The starting design was an antibody Fv modelled against an XRE family transcriptional regulator from Campylobacterota. All structures and binding outcomes described here were computed, not measured.

Target sequence: MPSKYTDDSLEEFHRRIGLNVKLAREQKGITQLELSNMLGYKSVSVVSKAELCIERKYFGIDHLYQIAKVLDIDICDLIRTD

Starting design: VH: QVQLQESGPGLVAPSQSLSITCTVSGFSLTDYVVNWVRQPPGKGLEWLGMILLNGNTRYNSALKSRLSISKDNSKSQVFLKMNSLHTDDTARYYCARAGVGGKMYWGQGTTVTVSS VL: DIVLTQSPASLSASVGETVTITCRASGNIDDELAWYQQKQGKSPQLLVYYASKLADGVPSRFSGSGSGTQYSLKINSLQPDDFGSYYCQHSFILPATFGGGTKLEIK

A model of the two together, with the target as the first chain:
Amino acid sequence: MPSKYTDDSLEEFHRRIGLNVKLAREQKGITQLELSNMLGYKSVSVVSKAELCIERKYFGIDHLYQIAKVLDIDICDLIRTD
Amino acid sequence: QVQLQESGPGLVAPSQSLSITCTVSGFSLTDYVVNWVRQPPGKGLEWLGMILLNGNTRYNSALKSRLSISKDNSKSQVFLKMNSLHTDDTARYYCARAGVGGKMYWGQGTTVTVSS
Amino acid sequence: DIVLTQSPASLSASVGETVTITCRASGNIDDELAWYQQKQGKSPQLLVYYASKLADGVPSRFSGSGSGTQYSLKINSLQPDDFGSYYCQHSFILPATFGGGTKLEIK
Repeated sequence: MPSKYTDDSLEEFHRRIGLNVKLAREQKGITQLELSNMLGYKSVSVVSKAELCIERKYFGIDHLYQIAKVLDIDICDLIRTD
Repeated sequence: QVQLQESGPGLVAPSQSLSITCTVSGFSLTDYVVNWVRQPPGKGLEWLGMILLNGNTRYNSALKSRLSISKDNSKSQVFLKMNSLHTDDTARYYCARAGVGGKMYWGQGTTVTVSS
Repeated sequence: DIVLTQSPASLSASVGETVTITCRASGNIDDELAWYQQKQGKSPQLLVYYASKLADGVPSRFSGSGSGTQYSLKINSLQPDDFGSYYCQHSFILPATFGGGTKLEIK
């Protein structure tokens, strides 16, 4: 049975991480702009583009570390692709 | 049941200070950012500021010299203070929190009239 | 600060008509724009986010479009429940400013 999650592509991996960040942020009831401000960013662009993988912008490891700390969650919850 | 409710003075004289309390329920202020927004009669919405999880604040640059936002996490209350009121500060004042899917949870708002 | 200019400020229309409201930003906001509906005496309700994405439960007769500094909200086939005020808001940088609003009235 084909599944979009059986493809082992880097782009799909990044889409899953973006979705994980989105879900974690939304569970805290925090907007992308609010999260961006908590991370010390001037604009929403890093968060908004990386959540959606727009223009091939992705969360890097340093971003995920900071997000996990700010949201007080386990960084593994942001990386897990199940 | 996420709820926010504003409580304010109703009528205030010019040059005096405004204090509004936002009481929240159904969530913790240690987990969520709360925003303040106002709407003058017959006019549009104006973002005033916000208070972050850790208590740090951000303000609308045009108003920040007169604004102070604080909170008491244990009482589930967020406070807005505005000094040196003008009649132009007459508005309905709201507190609001973001939700899932971009939904905002707004309070009912409280009307403040600045008049002699 | 980014200023949002909405037009028109007011609009009269009949049930069944199609209307378009515009929002122009003083600088690029990169699709970080939302549309809200506000009924008299009520708090604002989200209709559209990220310029073109419908919020959950919003009828498909609402649609958002635009990019850069120019954005529009279109309401097809107006219903009686659609009359009220409409606001755009950007979320690109702080402060997250609002447009001046558009009052949509029944003709």

Numbering runs sequentially along each chain, without an antibody scheme. Binder residues are marked VH or VL, and unmarked residues belong to the target.

VH covered the target from E26 to M38. VH V100 lay against E26, and VH Y32 rested on K28 and G29 while hydrogen-bonding to the Q27 backbone. VH V33 and VH N35 met E34, VH M50 and VH R58 met N37, and VH L52 and VH L53 covered M38.

Alongside, VL S91 and VL L94 touched L33, VL F92 made a backbone hydrogen bond with V44, and VL E32 hydrogen-bonded to S48. VL D30 formed a salt bridge with K49 but also sat near the like-charged E55.

## Design 1

VH M104V with VL F92Y left predicted binding essentially unchanged. Neither residue at VH 104 made a steady target contact. VL Y92 kept the phenylalanine's packing against S43 and backbone bond to V44, suggesting that the hydroxyl added little. The starting design remained the running best.

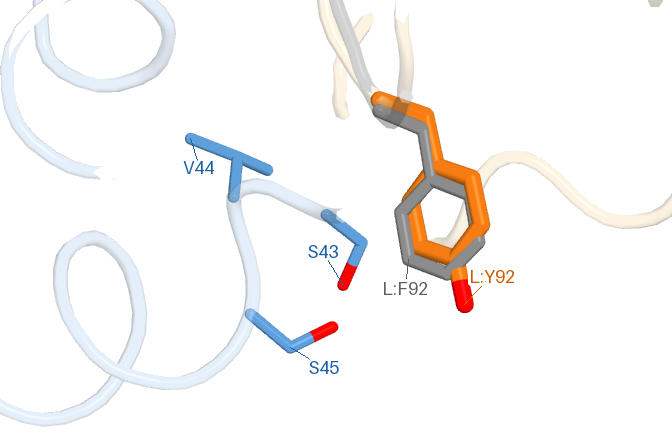
VL F92Y beside target S43, V44 and S45, with the old side chain gray, the new one orange and target residues blue. The close-ups each come from a single predicted structure, whose polar contacts are dashed; the description keeps to bonds found in a majority of the models.

## Design 2

VH Y32H/V100P with VL E32L/F92Y was predicted to bind much more tightly. VH H32 bonded to the backbone of K28, where tyrosine had bonded to that of Q27, and VH P100 only grazed E26 and G29. VL L32 kept the V44 contact but gave up the bond to S48, while VL Y92 now packed against V44 too. The VL D30 salt bridge disappeared.

Proline may have stiffened CDR-H3, and leucine may have suited nonpolar V44 better than glutamate did, but no mutation could be credited alone. This design became the running best.

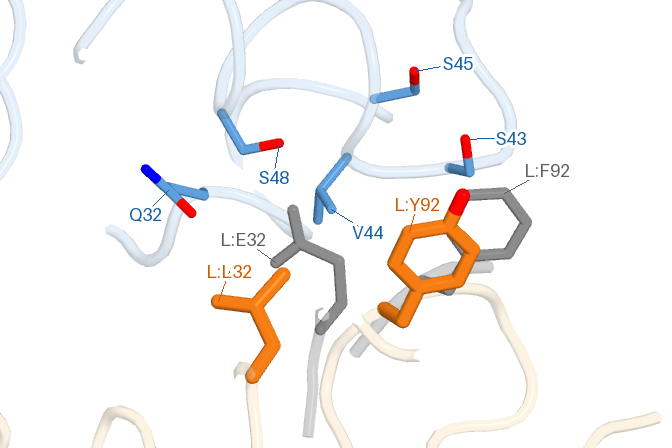
VL E32L/F92Y with target Q32, S43, V44 and S48.

## Design 3

VH D31W/V33N/L53V/P100N was computed to be strongly unfavorable. No reliable pose emerged, so the new contacts were unknown. VH V33 had packed against E34 and VH L53 against M38, and making one polar and the other shorter may have loosened that patch.

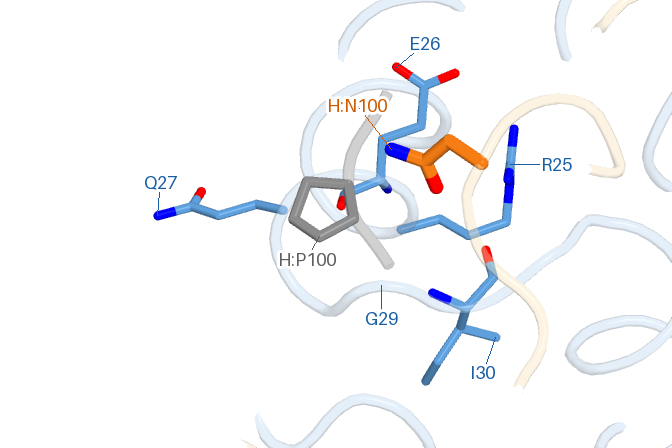
VH P100N, superimposed on the earlier pose, near target E26, Q27 and G29.

## Design 4

With VH G101Y and VL S91L, predicted binding was stronger. Where glycine had made no steady contact, VH Y101 lay against E26 and Q27 and formed a backbone hydrogen bond with E26. VL Y50 also gained a bond to R25. VL L91, like the serine in the running best, only brushed L33 and V44, so the tyrosine seemed the likelier contributor, although it was not tested alone. Both mutations were carried forward.

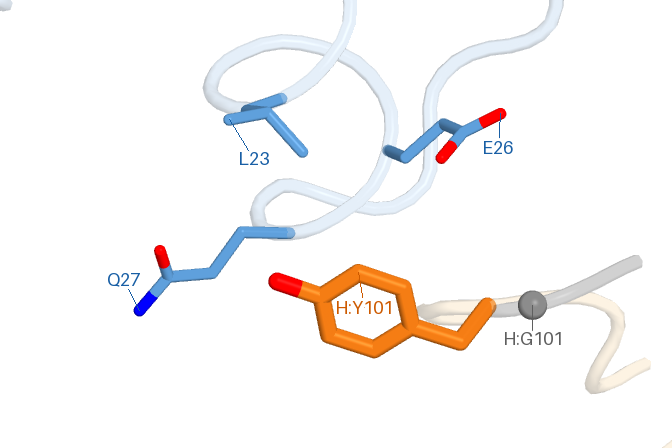
VH G101Y beside target L23, E26 and Q27.

## Design 5

VH V33A/R58F was expected to be a much weaker binder. VH R58 had hydrogen-bonded to both the side chain and backbone of N37, whereas phenylalanine, with no side-chain donor, merely rested against it. VH A33 still touched E34, but the bond from VH N35 to E34 was lost, as was VH M50 packing on N37. The loss of these polar contacts plausibly drove the decline.

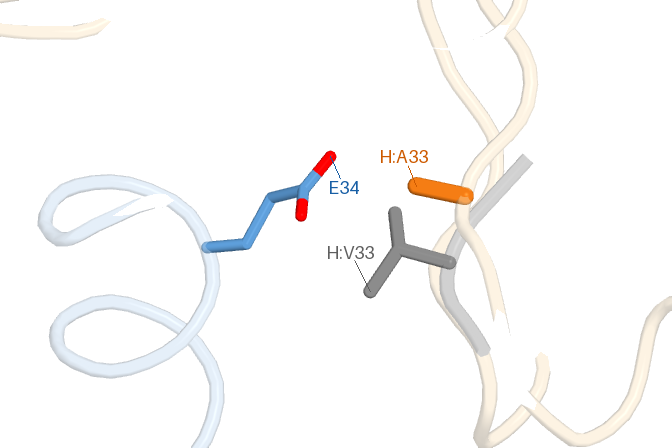
VH V33A next to target E34.

## Design 6

The predicted effect of VL L94P/A96V was strongly negative, and the complex could not be modelled with confidence. VL L94 had packed against L33, which VL A96 scarcely reached. Proline may have distorted CDR-L3, or valine may have crowded it.

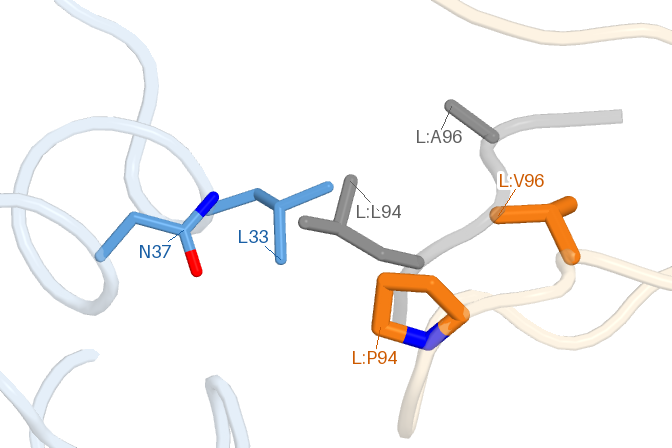
VL L94P/A96V with target L33 and N37.

## Design 7

VH H32Y/Y101G/M104L with VL A96P was predicted to bind far more weakly. Returning VH 101 to glycine removed its contacts with E26 and Q27. VH Y32 bonded to the K28 backbone and VL P96 packed against L33, apparently without compensating, while VH L104 made no steady contact. The result was consistent with a useful role for VH Y101.

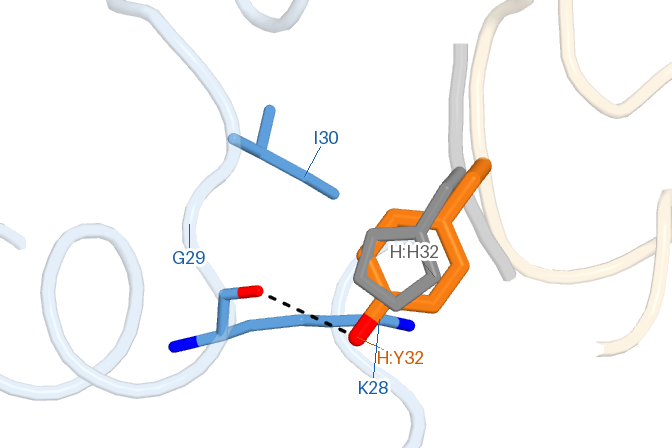
VH H32Y near target K28, G29 and I30.

## Design 8

For VH V33F/P100T with VL L32F/L94I, predicted binding was much weaker. VH F33 spread across L33, E34 and N37, VL F32 reached S48, and VL I94 added a backbone bond with K42. However, the pose shifted, and VH T100 lacked the proline's contact with Q27. VH N35 lost its bond to E34, and VH M50 and VH L52 came off N37. The added bulk may have pushed the binder out of a better arrangement.

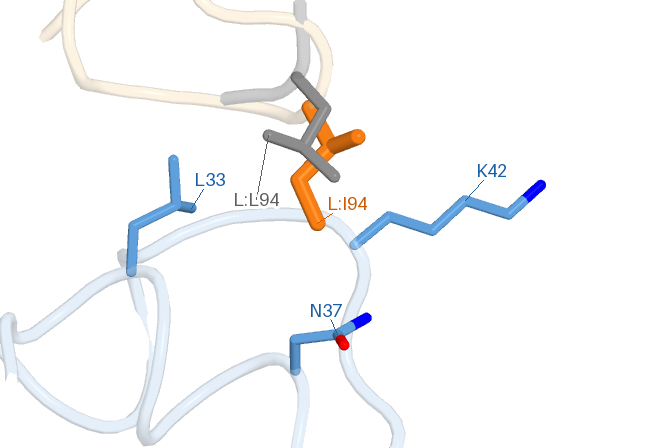
VL L94I among target L33, N37 and K42.

## Design 9

VH D31S with VL L32Q was computed to be favorable. VL Q32 preserved the packing against V44 and added a hydrogen bond to target Q32, suggesting that a neutral amide suited this partly polar site. VH 31 stayed at the margin near I30, although removing its charge could also have mattered. Both mutations joined those of design 4 in the new running best.

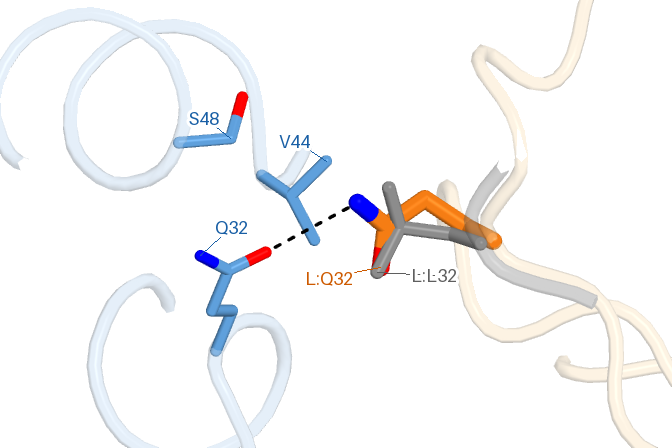
VL L32Q with target Q32, V44 and S48.

## Design 10

VH R58F with VL L91D had a large negative predicted effect. As in design 5, phenylalanine replaced hydrogen bonding to N37 with simple packing. VL D91 pressed a carboxylate against nonpolar L33, probably at a cost in desolvation. Either change could have been responsible.

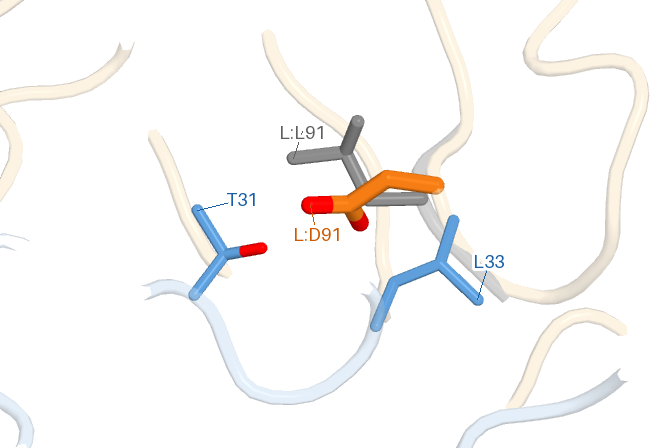
VL L91D beside target T31 and L33.

## Design 11

VH R97V/Y101L was predicted to bind more weakly. VH L101 kept neither the tyrosine's packing on E26 and Q27 nor its backbone bond, and VH V97 lost the arginine's glancing contact with K28 and G29. Hydrophobicity alone appeared insufficient at VH 101.

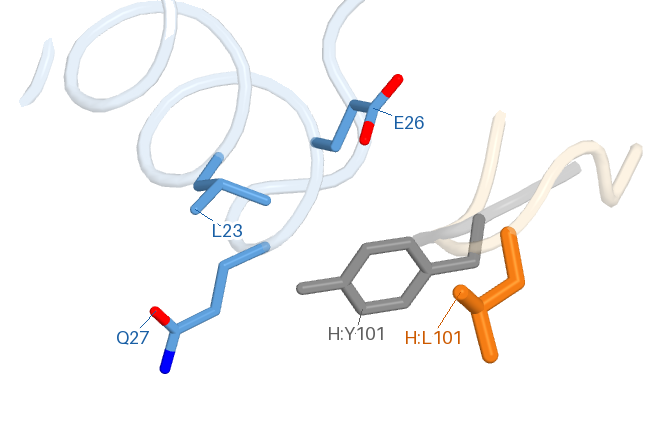
VH Y101L near target L23, E26 and Q27.

## Design 12

VL I93L/A96N was expected to be a weaker binder. VL I93 had touched both K42 and S43, whereas the differently branched leucine reached only S43. VL N96 remained at the fringe of L33, where a polar amide may have been less suitable than alanine.

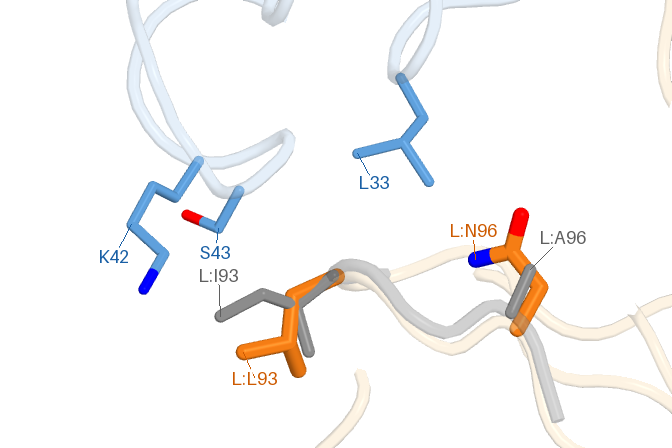
VL I93L/A96N with target L33, K42 and S43.

## Design 13

VH P100K with VL Y92L was computed to be unfavorable. VL L92 retained the backbone bond to V44 but lost the ring's packing on S43 and V44. VH K100 still touched Q27, yet the bonds from VH Y101 to E26 and from VL Y50 to R25 disappeared, perhaps because proline had been holding CDR-H3 in shape.

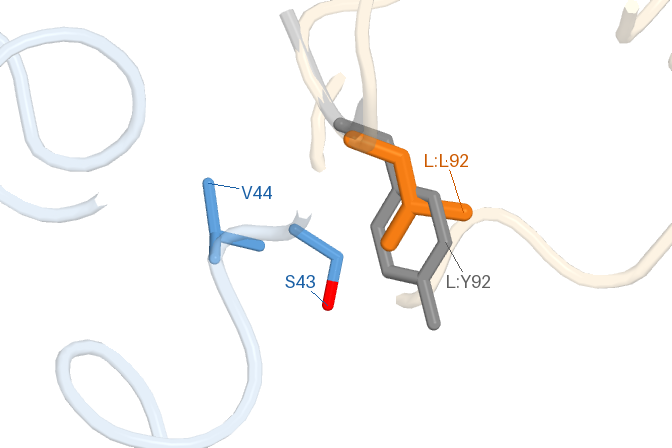
VL Y92L beside target S43 and V44.

## Design 14

With VH S31P/L52N/G99P/Y101L, predicted binding was far weaker. No dependable pose was available to explain it. The mutations removed the leucine that had covered N37 and M38 and the tyrosine on E26 and Q27, and the new prolines may have strained their loops.

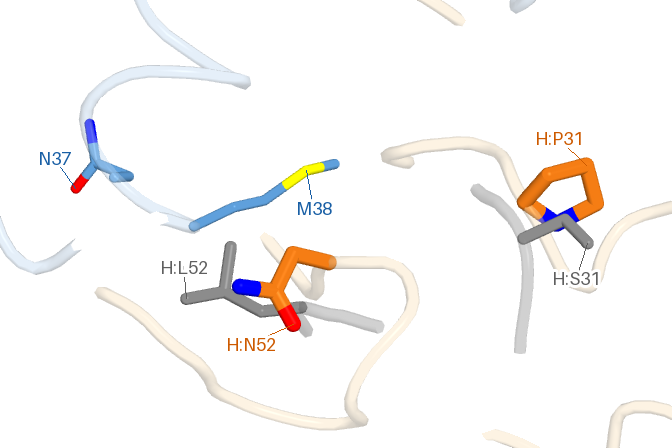
VH S31P/L52N with target N37 and M38.

## Design 15

VH R58L/A98I with VL Y92P/L94Y was predicted to bind much more weakly. Its placement was also uncertain. The replaced residues had bonded to N37 and V44 and packed against L33, and isoleucine may have been too large for VH 98, close to G29, T31 and E34.

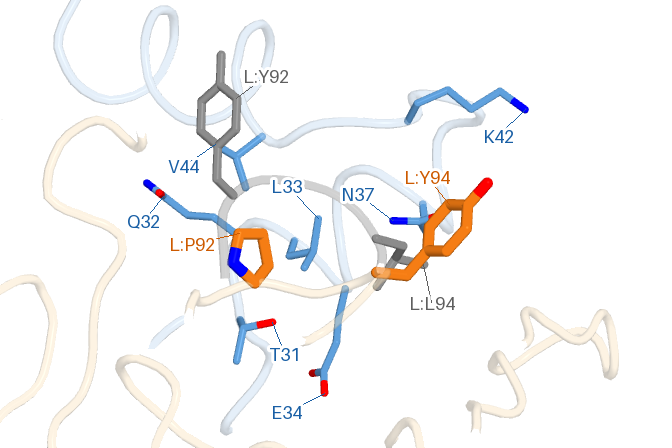
VL Y92P/L94Y, superimposed on the earlier pose, near target L33, N37, K42 and V44.

## Final design and target preferences

Design 9 was the best overall and was predicted to bind much more tightly than the start, with a confidently modelled interface. It carried VH D31S/Y32H/V100P/G101Y and VL E32Q/S91L/F92Y.

Final sequence: VH: QVQLQESGPGLVAPSQSLSITCTVSGFSLTSHVVNWVRQPPGKGLEWLGMILLNGNTRYNSALKSRLSISKDNSKSQVFLKMNSLHTDDTARYYCARAGPYGKMYWGQGTTVTVSS VL: DIVLTQSPASLSASVGETVTITCRASGNIDDQLAWYQQKQGKSPQLLVYYASKLADGVPSRFSGSGSGTQYSLKINSLQPDDFGSYYCQHLYILPATFGGGTKLEIK

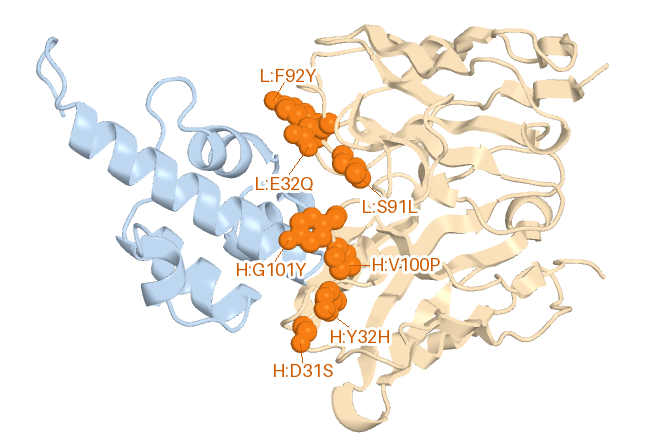
The final complex, with the target pale blue, the binder pale orange and side chains that differ from the start as orange spheres.

The predictions favored hydrogen bonds from VH N35 to E34 and from VH R58 to N37, surrounded by nonpolar packing from VH V33, VH M50, VH L52 and VH L53 that extended over M38. Along E26 to K28, they favored proline at VH 100, tyrosine at VH 101 and a hydrogen-bonding histidine at VH 32. Around K42 to V44, the preferred set was an aromatic ring at VL 92, isoleucine at VL 93 and a neutral glutamine at VL 32, with VL L94 covering nearby L33.

The predictions disfavored designs that replaced VH R58 with a nonpolar residue, altered the size or polarity of VH V33, removed the ring at VH 101, put charged or polar groups at VL 91 or VL 96 beside L33, or added prolines to CDR-L3. Because every design combined mutations, these single-position preferences remained inferences.